Designing a nanobody against a Halorussus protein

The target is a halobacterial output domain-containing protein from Halorussus.

Target sequence: MSEKQSAVRRKTLLTHELEADQTPSEGVVAAVSSASGTDPGAMEPLATSIDPDAVDALFADHYDGTARGTGLVQFSYAGYEVVVNGDGLVSVLDDS

Starting nanobody, numbered sequentially along the chain: QVQLQESGGGLVQAGDSLRLSCAASGRTSNIFLMGWFRQAPGKEREFVAASSRNEMYADSVKGRFTISRNNAKNTVYLQMNSLKPEDTAVYYCVAVDSSGRFRYGPSGLAFYWGQGTQVTVSS

The two are predicted to dock like this:
Amino acid sequence: MSEKQSAVRRKTLLTHELEADQTPSEGVVAAVSSASGTDPGAMEPLATSIDPDAVDALFADHYDGTARGTGLVQFSYAGYEVVVNGDGLVSVLDDS
Amino acid sequence: QVQLQESGGGLVQAGDSLRLSCAASGRTSNIFLMGWFRQAPGKEREFVAASSRNEMYADSVKGRFTISRNNAKNTVYLQMNSLKPEDTAVYYCVAVDSSGRFRYGPSGLAFYWGQGTQVTVSS
């Protein structure tokens, strides 16, 4: 018997794949801009919600030979829930 | 060069709490982020929590784990409450040094890892 999920809190509006020259923090702003229809320049700064340097450090591609694990960080930004993972995907969720 | 020393791992029952500590020593003045990753048997290492200008958590631990940092001691802590069997893993401390960032951009970051501490949660 399948259990019901709380799908309302996890509806994905948009999944953005990071481009080769795009940092995770840039991808977050781009994804939320696309989901909201708001120009990036009119959006609140990402830094008010999460440290963009930390997001870039944890989830950007690195060539130092160290294995970096997968993982998801979820945070609120500009009225959306945002998920960043180590696979280069940024998802914008309809959670209010 | 930065050295990391974890402590606080162990064997506990589901529902118990543990507190992990990680102290950084050496050339620590440009460490801007300290945090925790974990690796369960047969799985890839995954992000757990990090502290920089703010705290970040993996969705799977949010509300149960709390990261804190004592910058004067260059020490980060992970308070793990309501532990579940799926939290069983080796927990690795990470520190990120930005001293080369201005000259080399993102490739100028240096990552330092601890040896890991085992956390086992039995049902």

All structures and shifts in binding described here are computed, and none has been checked by experiment.

1. In the binder's CDR2, M56 packs on target I50, A54, L58 and V73, while D59 makes a backbone hydrogen bond with target L72. How does M56I + D59I alter recognition? Predicted recognition improves, and this becomes the working design. I56 keeps all but the A54 contact, and I59 keeps the bond while adding packing on L72 and Q74. Trading a charge for a branched hydrocarbon probably suits this strand, though either change could be responsible.

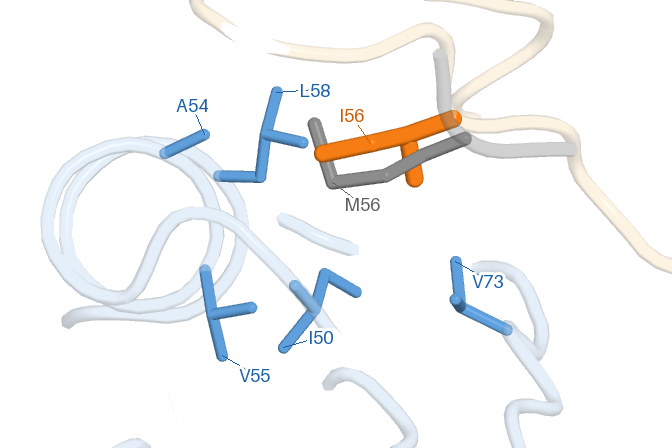
M56I beside target I50, A54, V55, L58 and V73, with the old side chain gray, the new one orange and the target blue. These views use one predicted model apiece and draw its polar contacts as dashes; only those that persist from model to model count as bonds in the text.

2. Binder R53 and N54 both hydrogen-bond with target D51, and R53 also forms a salt bridge with target D53. What happens to affinity with R53G + N54A? Predicted affinity falls sharply. Neither small residue holds a steady contact, which suggests that this part of CDR2 needs side chains that reach the target.

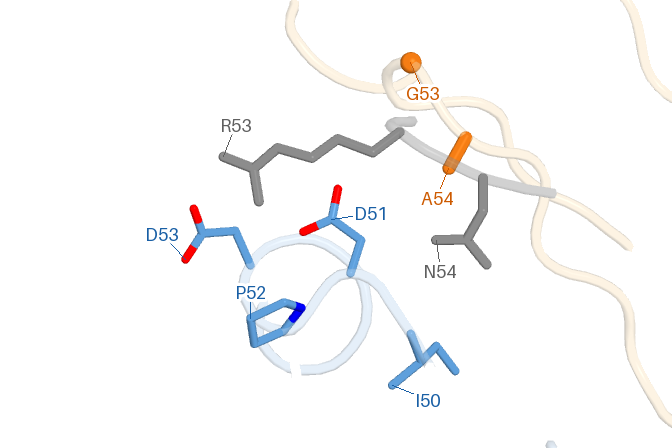
R53G + N54A near target I50, D51, P52 and D53.

3. Binder I56 rests on target I50, L58 and V73, and L109 in CDR3 on target A57. What verdict would you give I56L + L109Y? Neutral: modelled binding is about flat, so the working design stays. L56 touches only I50 and A54, while Y109 spreads over target D56, A57 and H62. A loss at one site may offset a gain at the other.

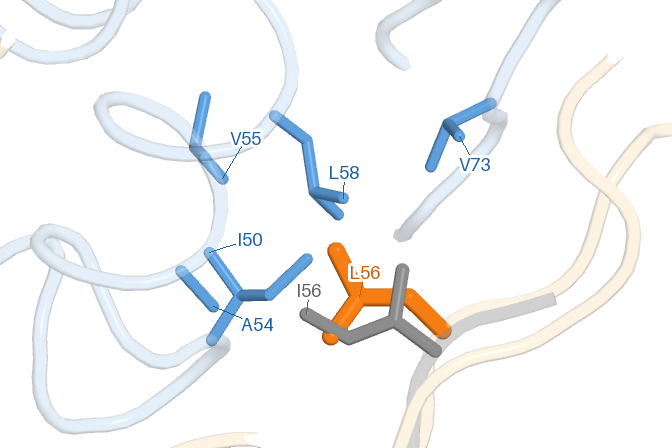
I56L among target I50, A54, V55, L58 and V73.

4. L33, in the binder's CDR1, packs on A54 and L58 of the target helix, and binder I59 on target L72 and Q74. What should we expect of L33T + I59V? Binding is predicted to diminish. V59 keeps its predecessor's contacts and adds V73, but T33 only grazes A54. The shorter, more polar threonine is the likelier cause.

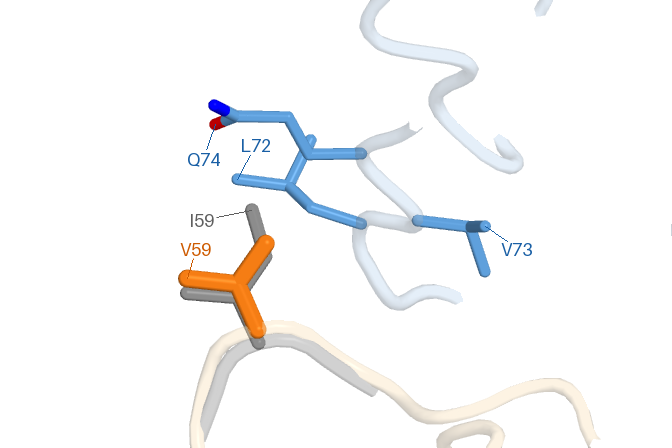
I59V beside target L72, V73 and Q74.

5. Binder I56 meets target I50, L58 and V73, and I59 lies along target L72 and Q74. How does I56F + I59D affect recognition? It is predicted to worsen greatly. F56 adds A54 and V55, but D59 loses Q74 and the backbone bond to L72, and binder R53 loses its backbone bond to target D51. The ring may crowd the site, or aspartate may suit the strand poorly.

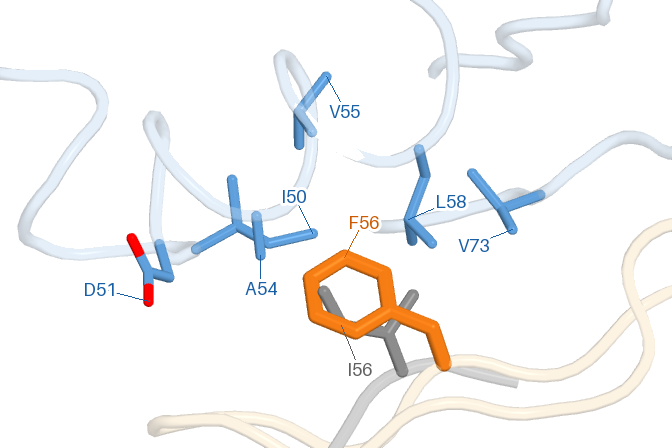
I56F among target I50, D51, A54, V55, L58 and V73.

6. In CDR3, binder P106 touches target A60, and S107 touches target Y63. What does P106G + S107L do to affinity? Computed affinity holds roughly steady, and the pair is not kept. Neither new residue has a lasting contact, so the old ones probably contributed little.

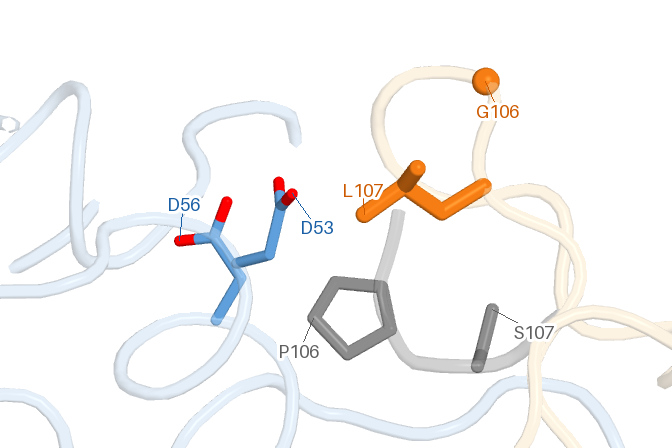
P106G + S107L with target D53 and D56, the old binder laid onto the new pose.

7. Binder R53 and N54 hydrogen-bond with target D51, with R53 also pairing with target D53. How would you judge R53W + N54M? Favourably: predicted binding goes up, and this is the new working design. The salt bridge is gone, but both residues pack on target I50 and D51, and W53 hydrogen-bonds to D51. Covering this loop with large, mostly nonpolar side chains seems to outweigh the lost charge pair.

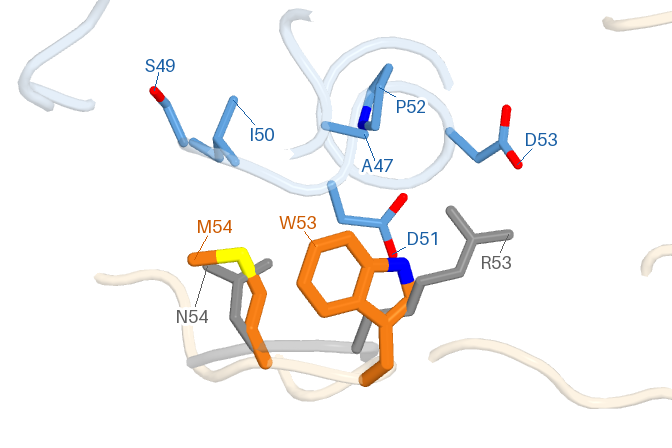
R53W + N54M beside target A47, S49, I50, D51, P52 and D53.

8. Binder W53 now covers target I50 and D51, while I59 packs on target L72 and Q74. What is the likely outcome of W53R + I59D? Predicted binding drops a long way. R53 forms a salt bridge with D51 but leaves I50, and D59 keeps its backbone bond but leaves Q74. Restoring both starting residues probably costs more in packing than the charges repay.

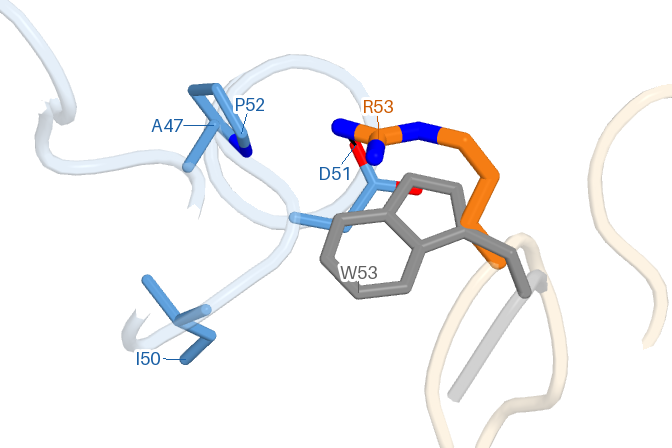
W53R near target A47, I50, D51 and P52.

9. Binder L33 sits on target A54 and L58, and W53 on target I50 and D51. How does recognition respond to L33T + W53Y? The prediction is much worse. The variant finds no reliable placement on the target, so its contacts cannot explain the result. T33 also featured in the decline in trial 4, and the smaller ring may add to the cost.

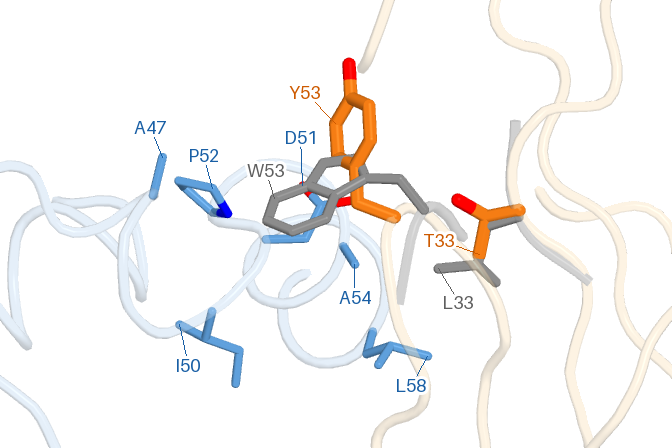
L33T + W53Y laid onto the earlier design's pose, with target A47, I50, D51, P52, A54 and L58.

10. Binder S52, in CDR2, hydrogen-bonds to target D51, and L33 packs on target A54 and L58. Where does affinity go with L33A + S52G? It is predicted to fall steeply, and the modelled arrangement is uncertain. On chemical grounds, alanine offers less surface to the helix, and glycine lacks the hydroxyl that could bond to D51.

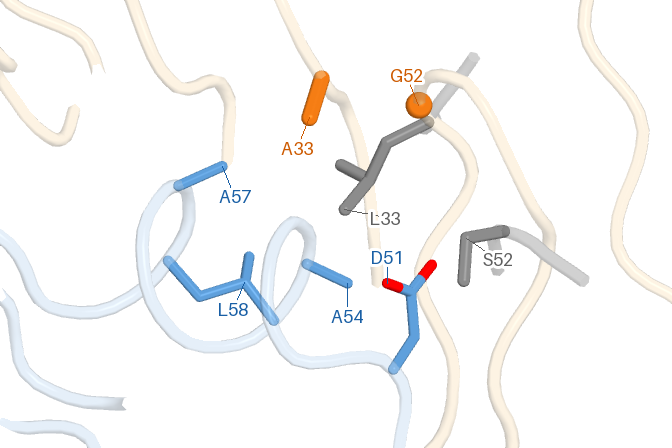
L33A + S52G near target D51, A54, A57 and L58.

11. Binder A50, in CDR2, touches target L58, and W53 covers target I50 and D51. What is your verdict on A50G + W53K? Unfavourable: computed binding goes down. G50 makes no steady contact, and K53 holds D51 but not I50, while binder M54 slips off D51. Reduced nonpolar packing at both sites is a plausible reason.

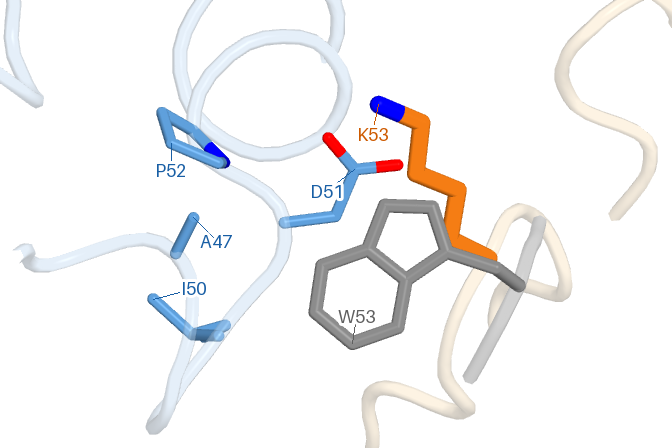
W53K near target A47, I50, D51 and P52.

12. Binder L33 lies against target A54 and L58, whereas A58 in CDR2 just brushes target L72. What would you expect from L33R + A58L? Predicted binding is greatly diminished, with no dependable pose to inspect. Arginine would bring a charge to a nonpolar patch, though the added bulk at binder position 58 could also matter.

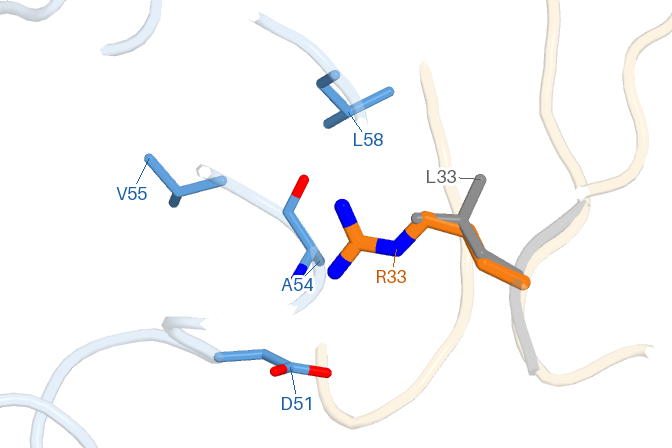
L33R laid onto the earlier design's pose, with target D51, A54, V55 and L58.

13. Binder A50 contacts target L58, and W53 contacts target I50 and D51. How does A50V + W53R change recognition? Modelled recognition worsens. V50 still touches L58, but binder L33 no longer does, and R53 has only a backbone bond to D51. Valine may displace the leucine, and arginine again leaves I50 without the ring's cover.

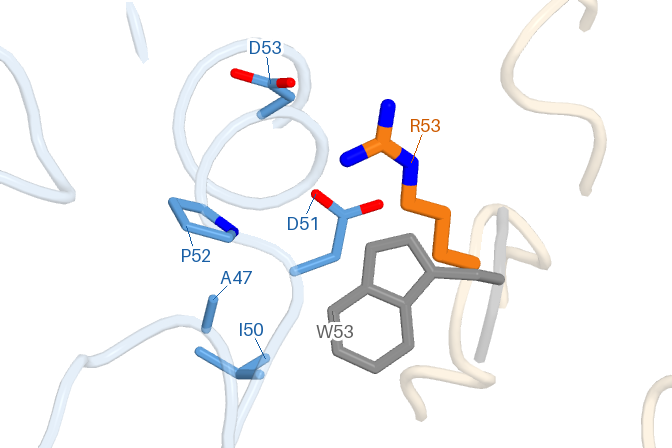
W53R near target A47, I50, D51, P52 and D53.

14. Binder S52 bonds to target D51, and Y57 in CDR2 lightly touches target L72 and V73. What becomes of affinity with S52R + Y57I? Predicted affinity falls. R52 forms salt bridges with target D51 and D53, I57 skims V73, and binder F111 loses target A57. The long arginine may shift the fit despite its matching charge, but the contacts do not settle the cause.

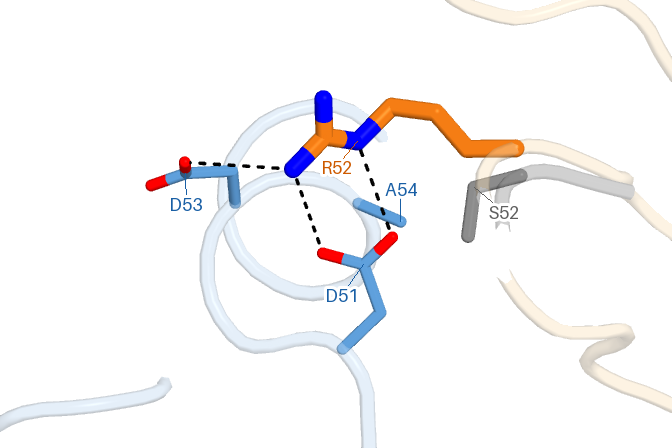
S52R beside target D51, D53 and A54.

15. Binder L33 packs on target A54 and L58, and S52 bonds to target D51. How would you rate L33G + S52D? Very unfavourably: predicted binding goes far down, and no trustworthy pose emerges. Glycine removes the packing side chain, and aspartate would probably repel D51.

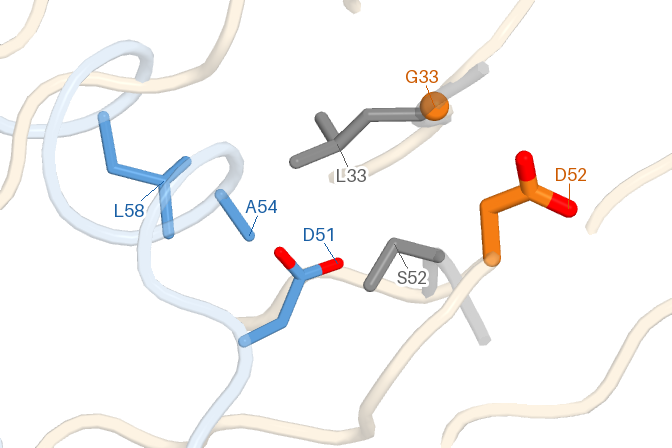
L33G + S52D laid onto the earlier design's pose, with target D51, A54 and L58.

16. Binder F32, in CDR1, rests on target D53, and S52 bonds to target D51. What outcome do you expect for F32M + S52Y? Binding is predicted to be much weaker. M32 still touches D53, while Y52 packs on target D51, D53 and A54 without the hydrogen bond. The ring may be too large for serine's place, although the loss of phenylalanine could contribute.

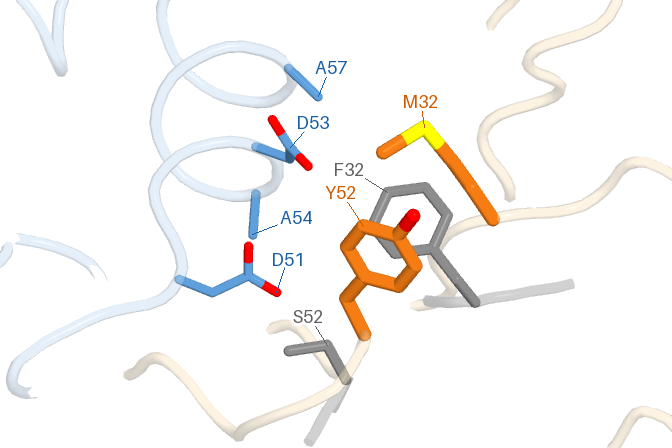
F32M + S52Y near target D51, D53, A54 and A57.

The best design comes from trial 7 and carries R53W + N54M + M56I + D59I. It is predicted to bind far better than the start, with moderate confidence in the modelled interface.

Final sequence: QVQLQESGGGLVQAGDSLRLSCAASGRTSNIFLMGWFRQAPGKEREFVAASSWMEIYAISVKGRFTISRNNAKNTVYLQMNSLKPEDTAVYYCVAVDSSGRFRYGPSGLAFYWGQGTQVTVSS

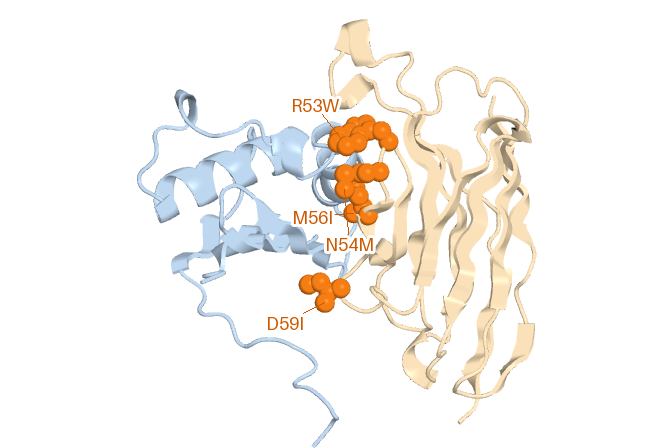
The final complex, with the target pale blue, the binder pale orange and the changed side chains as orange spheres.

The predictions favor nonpolar cover for target I50, A54, L58 and V73, supplied by binder L33, A50 and I56 with framework F37 and F47. At target I50 and D51, they favor large packing residues, W53 and M54, beside a small hydrogen-bonding S52. Along the target strand, they favor a branched hydrophobic residue such as I59, which packs on L72 and Q74 and keeps the backbone bond. Binder F32 and R101 meet target D53, and L109 and F111 cover target A57, while positions 106 and 107 appear more tolerant.

Since changes came in pairs, each warning is an inference. The predictions argue against shrinking or charging binder L33, replacing S52, returning to aspartate at 59, or giving up W53 for a smaller or basic residue. Although the target presents acidic side chains, variants that gained salt bridges to them fared worse in the predictions than the design that packs closely around them.